Target, a DUF488 domain-containing protein from Natrialbaceae: MASGHLADTYVAALQHDLEELDPDTTLVGVVRNPTGWFHAAVDENVPELGPPEPLLESTKSAEEALKMRGFCGEGAHNAAWEEVGFETAYRAHLEESASAQDALETLEERLEAGESIALVCFENTAKKRCHRTILREYLEDG

Starting design, a 64-residue minibinder: RKWEEMYKEMEKELKEKAGDNFDSELFVAIMRSSPDDMKDAFEYFVREYLGLDASDYSDFFRNF

Structure prediction before any mutation:
């Protein structure tokens, strides 16, 4: 039995139809604290696979400080990501959180059953670092 | 349908934070015009058309 296709994307790409997704693809948000409007953009959201709250707050603070120093949005975002050690902390979250592990296993089972899934967040990963590329790595390697 | 609802919710949330004194059609147009980054488009609108500090509205996107 063939597994479903795994993709990742961001809200603006979906709205502009920039992704070539199979028509049956489930849009799964991976955002810790979704706003009301984000729920209208996706089919479901799995907050346990979003960045943990302390990491999100430290990254946001670093990004704002960089913007106040004159960094552009892309530069501030990526520099903040590096400054707070985002990748290391997010990988630790995925490996150490029981609820994150349960969510990963559920998504893996859905893919193995033939469901196509797109992980959704906000960043165009051609320009900005995003946790969903790390998450995709875990789902593809599992 | 899904995008119309998304934009209506965005407008509602901005009204809750900044009040009703803004051009809703312009807001939606700016948000729809950004294929790369809605956060940057939102910050542009808040700064340039509302004259407000975009950092006070970071919760509009609450996470990454």
């Amino acid at each position: 039995m063939a597994s479903g296709h795994l993709a990742d994307t961001y809200v603006a790409a979906l709205q502009h139809d920039l992704e070539e997704l199979d028509p049956d693809t489930t849009l799964v948000g991976v955002v810790r604290n979704p706003t009301g409007w984000f729920h209208a953009a996706v089919d479901e959201n799995v907050p346990e696979l979003g960045p943990p709250e302390p990491l999100l707050e430290s990254t946001k603070s670093a990004e704002e400080a960089l913007k106040m120093r004159g960094f552009c949005g892309e530069g501030a975002h990526n520099a903040a990501w590096e400054e707070v050690g985002f990748e290391t902390a997010y990988r630790a979250h995925l490996e150490e959180s029981a609820s994150a592990q349960d969510a990963l296993e559920t998504l893996e089972e859905r893919l193995e059953a033939g469901e196509s899934i797109a992980l959704v967040c906000f960043e165009n990963t051609a320009k900005k670092r995003c946790h969903r590329t790390i998450l995709r790595e875990y789902l593809e390697d599992g | 349908r899904k995008w119309e609802e998304m934009y209506k919710e965005m407008e509602k949330e901005l009204k809750e934070k900044a009040g009703d004194n803004f051009d809703s059609e312009l807001f939606v147009a700016i948000m729809r015009s950004s294929p790369d980054d809605m956060k940057d488009a939102f910050e542009y609108f808040v700064r340039e058309y509302l004259g407000l500090d975009a950092s006070d509205y970071s919760d509009f996107f609450r996470n990454f």

The site mixed helices and loops. The binder's first helix lay against target Leu14, Gln15, Trp37 and Ala41, its middle formed salt bridges with target lysines, and its C-terminal tail reached toward target Leu56, His77 and Phe122. All structures and binding effects described here were predicted by computation, not measured.

## Mutant 1

With K2R+W3F+N63L in place, predicted binding fell sharply. Binder Trp3 had rested on target Leu14, Gln15 and Ala41, Asn63 on target Leu56, and Lys2 had only grazed the surface. The mutant could not be placed reliably, so the cause stayed unclear and the starting design remained the current lead.

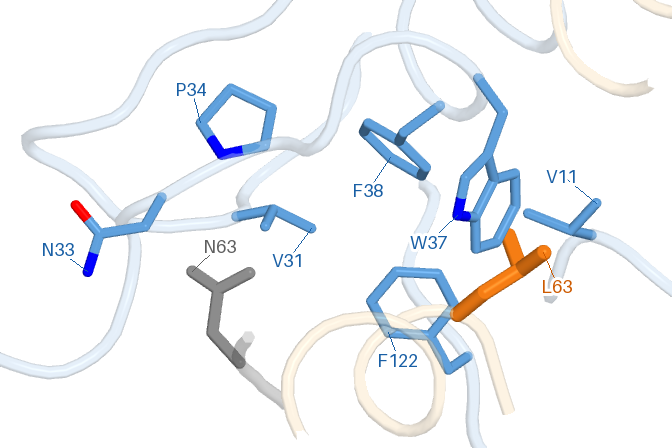
N63L overlaid on the earlier pose near target Asn33, Trp37 and Phe122, with the old side chain gray, the new one orange and target residues blue. Dashes in these pictures mark polar contacts in a single prediction; the description keeps to bonds found in a majority of the models.

## Mutant 2

E43W+F64V was predicted to be strongly affinity-lowering and was discarded. Binder Glu43 had paired with target Lys67, while Phe64 lay against target Leu56, His77 and Glu123. No trustworthy pose emerged, but tryptophan cannot form that salt bridge and valine has a shorter reach than phenylalanine.

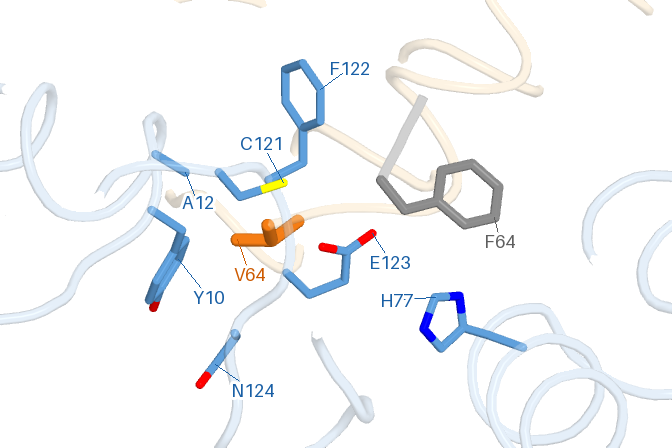
F64V overlaid on the earlier pose near target His77, Phe122 and Glu123.

## Mutant 3

Against the current lead, R62P+N63L was predicted to bind tighter, and it took over. Binder Arg62 had touched target Asn33 and Thr35; proline met Thr35 and Phe122 instead. Leu63 moved from target Leu56 to Thr59 and Lys60, and binder Phe64 gained target Trp81 and Cys130. A stiffer, more hydrophobic tail may have seated its last residue better.

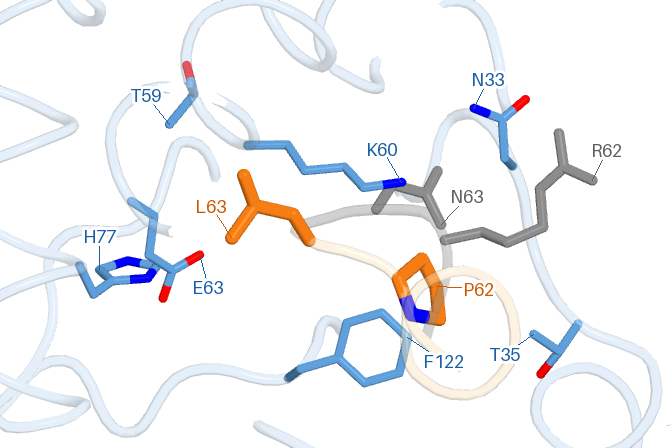
R62P+N63L with target Asn33, Thr35, Thr59, Lys60 and Phe122.

## Mutant 4

With E13H+F64H in place, predicted binding stayed about level, and the current lead was kept. Binder His13 touched target Thr35, giving up the glutamate's hydrogen bonds to the backbone of target Gly36 and Trp37. His64 retained much of the phenylalanine's pocket, lost target Cys130 and His131, and hydrogen-bonded to target Glu123. Gains and losses may have cancelled.

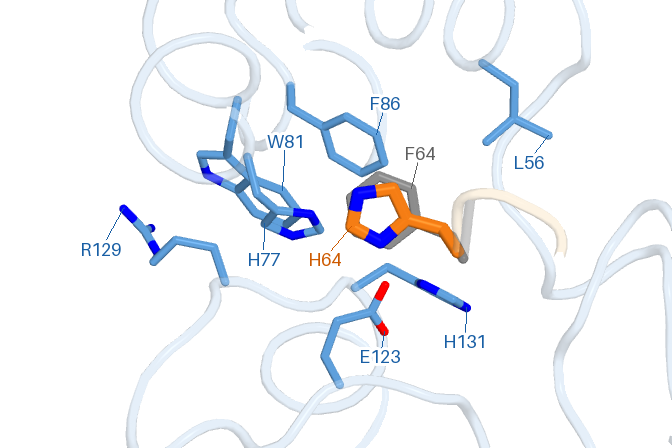
F64H among target His77, Trp81, Phe86 and Glu123.

## Mutant 5

M10N+F60W was classed as strongly affinity-lowering in the prediction and was dropped. Binder Met10 and Phe60 had both packed against target Trp37, with the Phe60 backbone also hydrogen-bonding to it. The mutant's pose was uncertain; a short amide and a bulkier ring probably suited that indole less well.

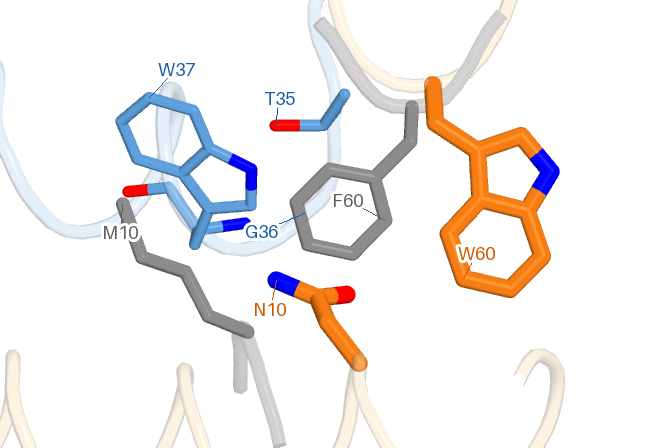
M10N+F60W beside target Thr35, Gly36 and Trp37.

## Mutant 6

Compared with the current lead, F60H+F61D was expected to bind far more weakly and went no further. Both binder phenylalanines had covered target Trp37, and Phe61 also met target Phe122. No dependable pose resulted, plausibly because polar replacements, especially a charged aspartate, are costly to bury against aromatic rings.

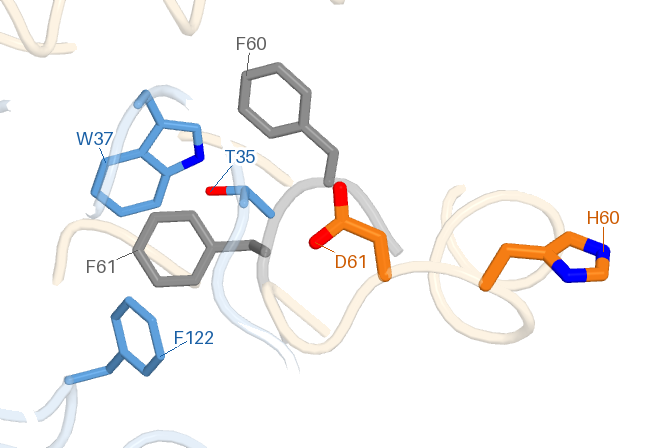
F60H+F61D overlaid on the earlier pose near target Thr35, Trp37 and Phe122.

## Mutant 7

With Y7L+D40G+F64Q in place, predicted binding fell, so none was retained. Binder Leu7 lost the tyrosine's hydrogen bond to target Gln15, and Gly40 gave up only marginal contacts. Gln64 shifted from target His77, Trp81 and Phe86 toward Val31, Cys121 and Phe122. Its new hydrogen bonds to the target backbone may not have repaid the lost aromatic packing.

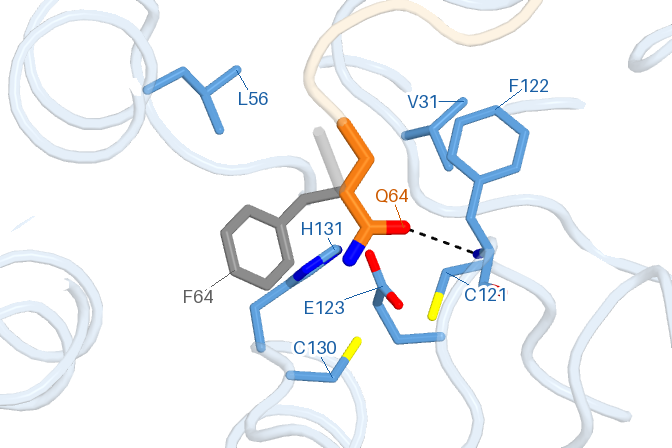
F64Q with target Val31, Cys121, Phe122 and His131.

## Mutant 8

R1Q+E13R was predicted to be affinity-lowering and was set aside. Binder position 1 had no lasting target contact either way. Arg13 also had none, whereas glutamate had bonded to the backbone of target Gly36 and Trp37. Unlike a carboxylate, arginine's side chain cannot accept hydrogen bonds from backbone amides, a plausible source of the loss.

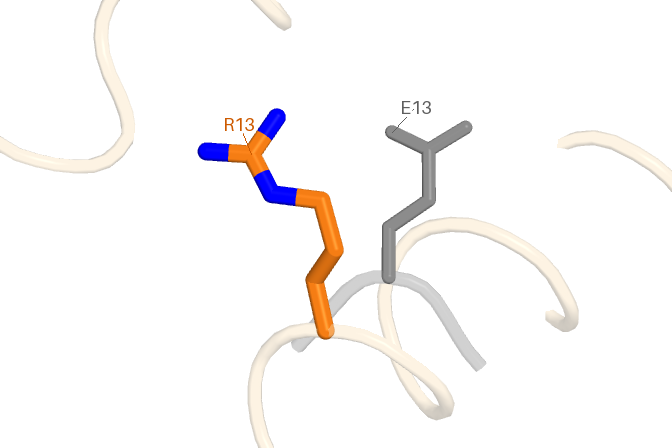
E13R with the old binder overlaid on the new pose and no target residue close enough to draw.

## Mutant 9

Set against the current lead, W3F+E9Q+F64M was modelled as binding tighter and replaced it. Binder Phe3 kept the tryptophan's partners, and Gln9 stayed on target Trp37. Met64 preserved the packing on target His77, Trp81, Phe86, Cys130 and His131, while its backbone bonded to target Glu123. The binder's backbone at Met31 and Ser34 also gained hydrogen bonds to target Gln15. Flexible, nonpolar methionine apparently suited the pocket, though its share of the gain was not isolated.

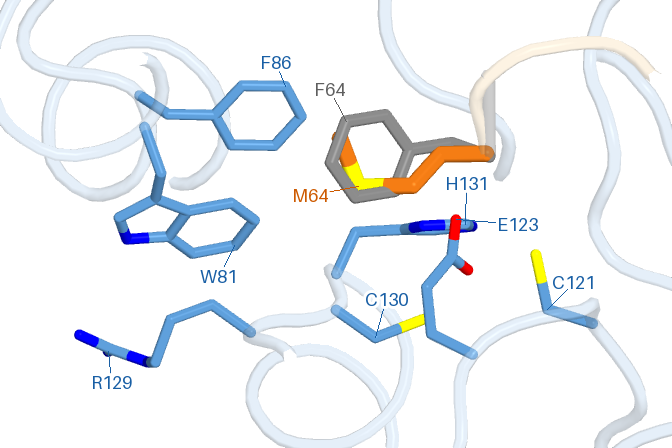
F64M among target Trp81, Phe86, Glu123, Cys130 and His131.

## Mutant 10

With K2R+E5K+D59Q in place, predicted binding dropped steeply, leaving the current lead unchanged. Binder Arg2 reached target Ala41 and formed a salt bridge with Asp43, where lysine had made no stable contact. Lys5 loosened the packing on target Ala40, and position 59 stayed peripheral. The binder's Met31 and Ser34 bonds to target Gln15 disappeared, but these changes hardly explained so large a fall.

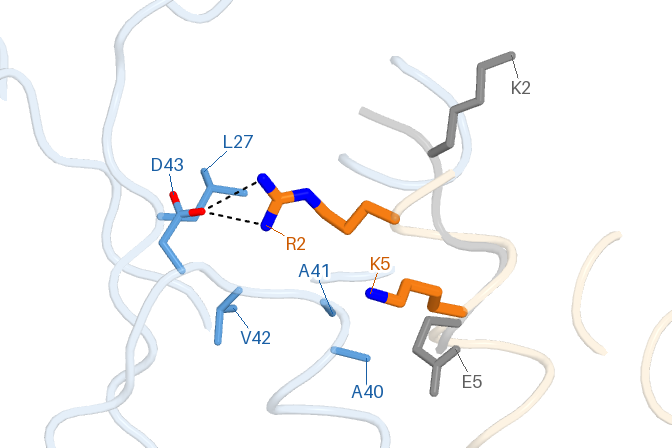
K2R+E5K near target Ala40, Ala41 and Asp43, with the old binder overlaid on the new pose.

## Mutant 11

E43Q+F60W+P62R was computed to be strongly affinity-lowering and was rejected. It removed the binder charge paired with target Lys67, enlarged the ring on target Trp37 and withdrew the proline from target Thr35 and Phe122. The pose was unreliable, as in mutant 5, which cast suspicion on the shared F60W.

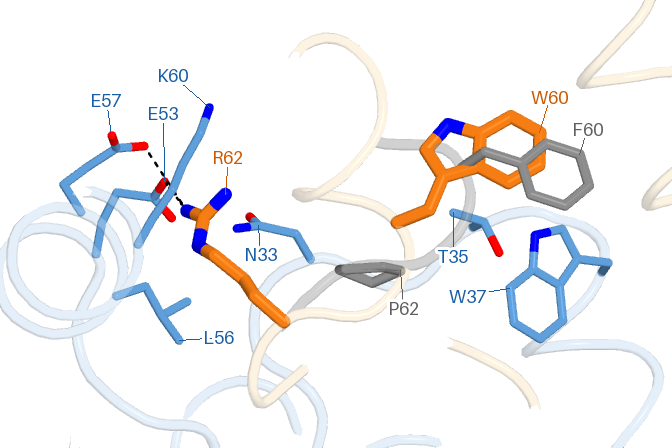
F60W+P62R near target Asn33, Thr35 and Trp37.

## Mutant 12

Relative to the current lead, K2R+E5K+P35G was predicted to bind tighter, and it was carried forward. Binder Arg2 again paired with target Asp43, now also packing on target Leu27 and bonding to the Ala41 backbone. Lys5 only skimmed target Ala40, Gly35 gave up the proline's contact with target His16, and binder Phe3 gained target Leu18. Mutant 10 had carried D59Q instead of P35G, so either that glutamine was harmful, the flexible glycine helped, or both.

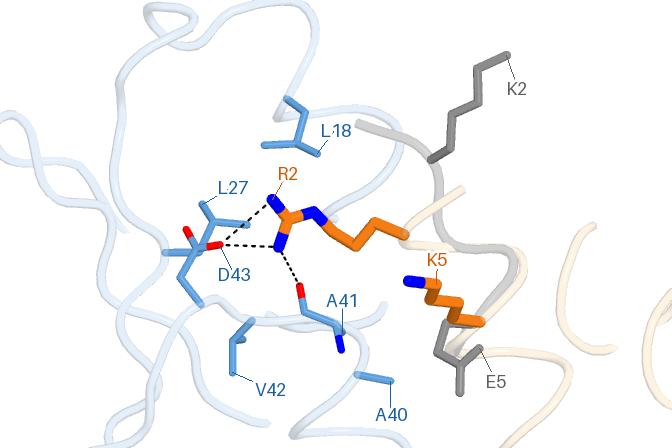
K2R+E5K near target Leu27, Ala41 and Asp43, with the old binder overlaid on the new pose.

## Mutant 13

With F3W+M10R in place, predicted binding fell heavily, and both were discarded. Binder Phe3 had lain on target Leu14, Gln15 and Leu18, and Met10 on target Trp37. No credible pose was obtained. Because earlier leads had accommodated Trp3, replacing nonpolar Met10 with a charged residue was the likelier cause.

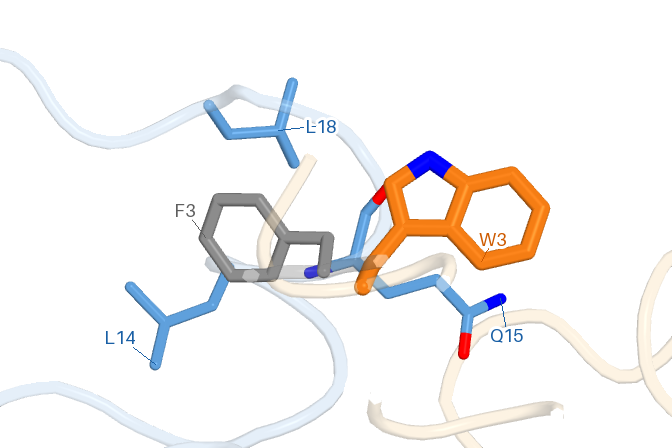
F3W beside target Leu14, Gln15 and Leu18.

## Mutant 14

R1S+F22L+D59Q was rated strongly affinity-lowering in the prediction and was not kept. Binder positions 1 and 22 lay outside the interface, and Gln59, like the aspartate, only brushed target Thr35. In the tail, Leu63 lost target Lys60 and Met64 lost packing on target Glu123. D59Q had now accompanied two large losses, perhaps by unsettling the tail, although F22L could have disturbed the binder's fold.

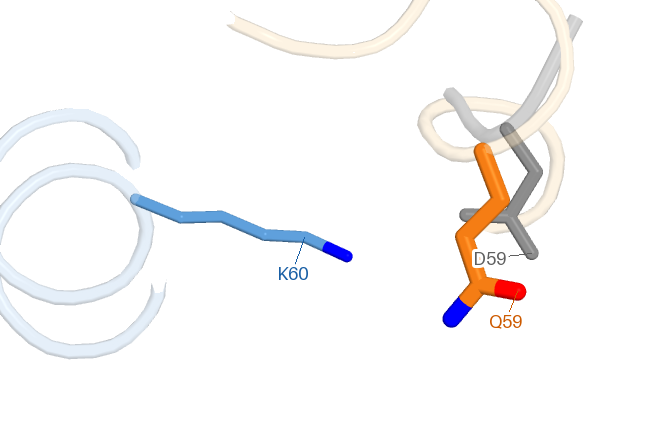
D59Q near target Lys60.

## Mutant 15

E11A+D53N was expected to bind about as well as the current lead, which stayed in place. Neither binder position held a contact with the target before or after, consistent with the neutral result. Binder Phe61 slipped off target Phe122 without evident net cost.

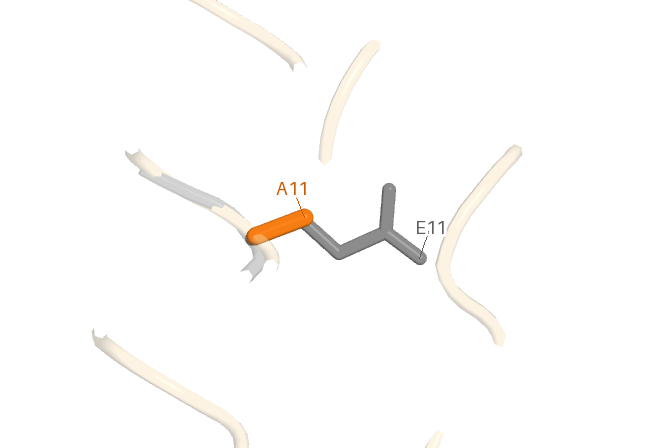
E11A, with no target residue close enough to draw.

## Mutant 16

With Y7F+D37K in place, predicted binding fell markedly, and the pair was abandoned. Y7F removed the binder hydroxyl bonded to target Gln15, while D37K reversed the charge paired with target Lys127. The pose was too uncertain to inspect, but repulsion between lysines was a reasonable suspect.

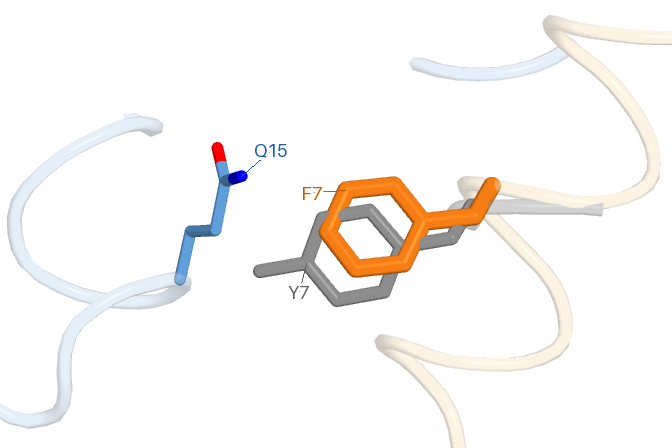
Y7F beside target Gln15.

## Mutant 17

R1S+A54P was predicted to be affinity-enhancing and became the current lead. Neither binder position engaged the target, so the contacts did not explain the gain; Pro54 may have helped shape the fourth helix, which leads into the tail. Binder Tyr7 lost its hydrogen bond to target Gln15, suggesting that this bond was dispensable.

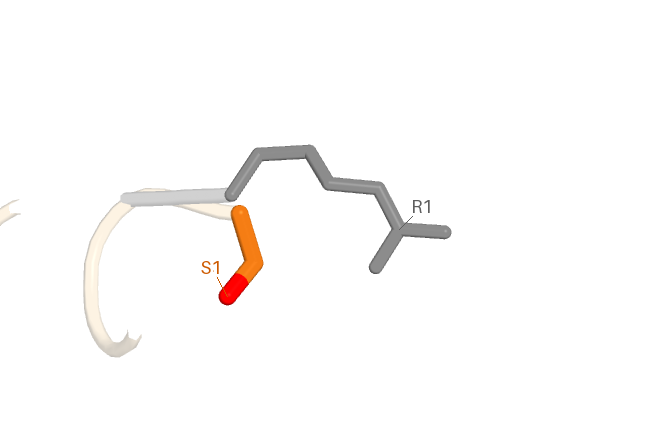
R1S, with no target residue close enough to draw.

## Mutant 18

Beside the current lead, E13S+S58Y was modelled as a far weaker binder and was dropped. Binder Ser13 appeared too short to maintain the glutamate's bonds to the backbone of target Gly36 and Trp37. Tyr58 exchanged a hydrogen bond to target Lys60 for packing, and binder Met64 lost target Pro51 and His77. Both the first helix and the tail seemed to loosen.

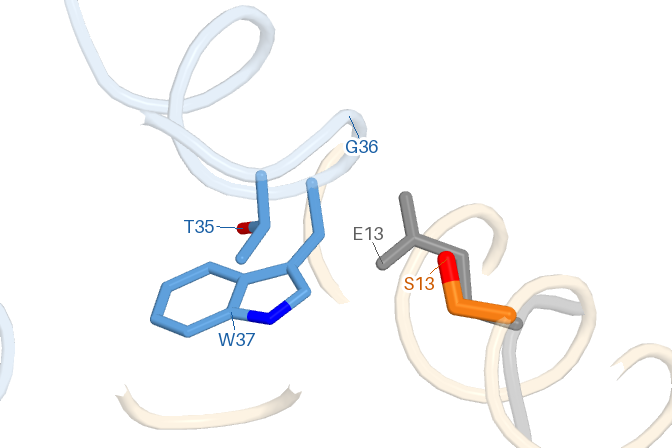
E13S near target Thr35, Gly36 and Trp37.

## What the target asks of a binder

The best design was mutant 17, which combined the mutations of mutants 3, 9 and 12 with its own. It had a confidently modelled interface and was predicted to bind far better than the starting design.

Final sequence: SRFEKMYKQMEKELKEKAGDNFDSELFVAIMRSSGDDMKDAFEYFVREYLGLDPSDYSDFFPLM

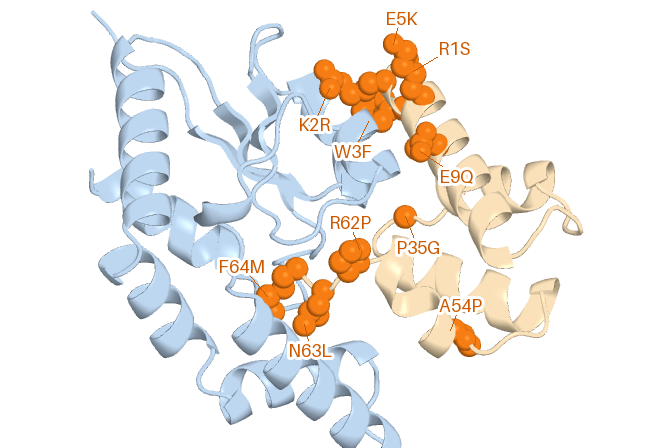
The final complex, with the target pale blue, the binder pale orange and side chains that differ from the start as orange spheres.

The predictions favored nonpolar cover for target Trp37, supplied by binder Met6, Met10, Phe60 and Phe61, with Glu13 bonding to the adjacent target backbone. In the tail they favored Pro62, Leu63 and a sizeable hydrophobic residue at 64, methionine in the best design, for the pocket lined by target His77, Trp81 and Phe86. At the other end, they favored binder Phe3 against target Leu14 and Leu18, and Arg2 paired with target Asp43. Binder Asp36 offered a complementary charge to target Lys127, and Ser58 a hydrogen bond to target Lys60.

The predictions argued against polar replacements at binder positions 10, 60 and 61, tryptophan at 60, valine or glutamine at 64, arginine or serine at 13, lysine at 37, glutamine at 59 and loss of Glu43. Every mutation was tested in company, however, so these preferences remain inferences. K2R, W3F and N63L together gave a large predicted loss in the starting design, yet all three belonged to the best one, so each substitution is best judged together with the rest of the binder.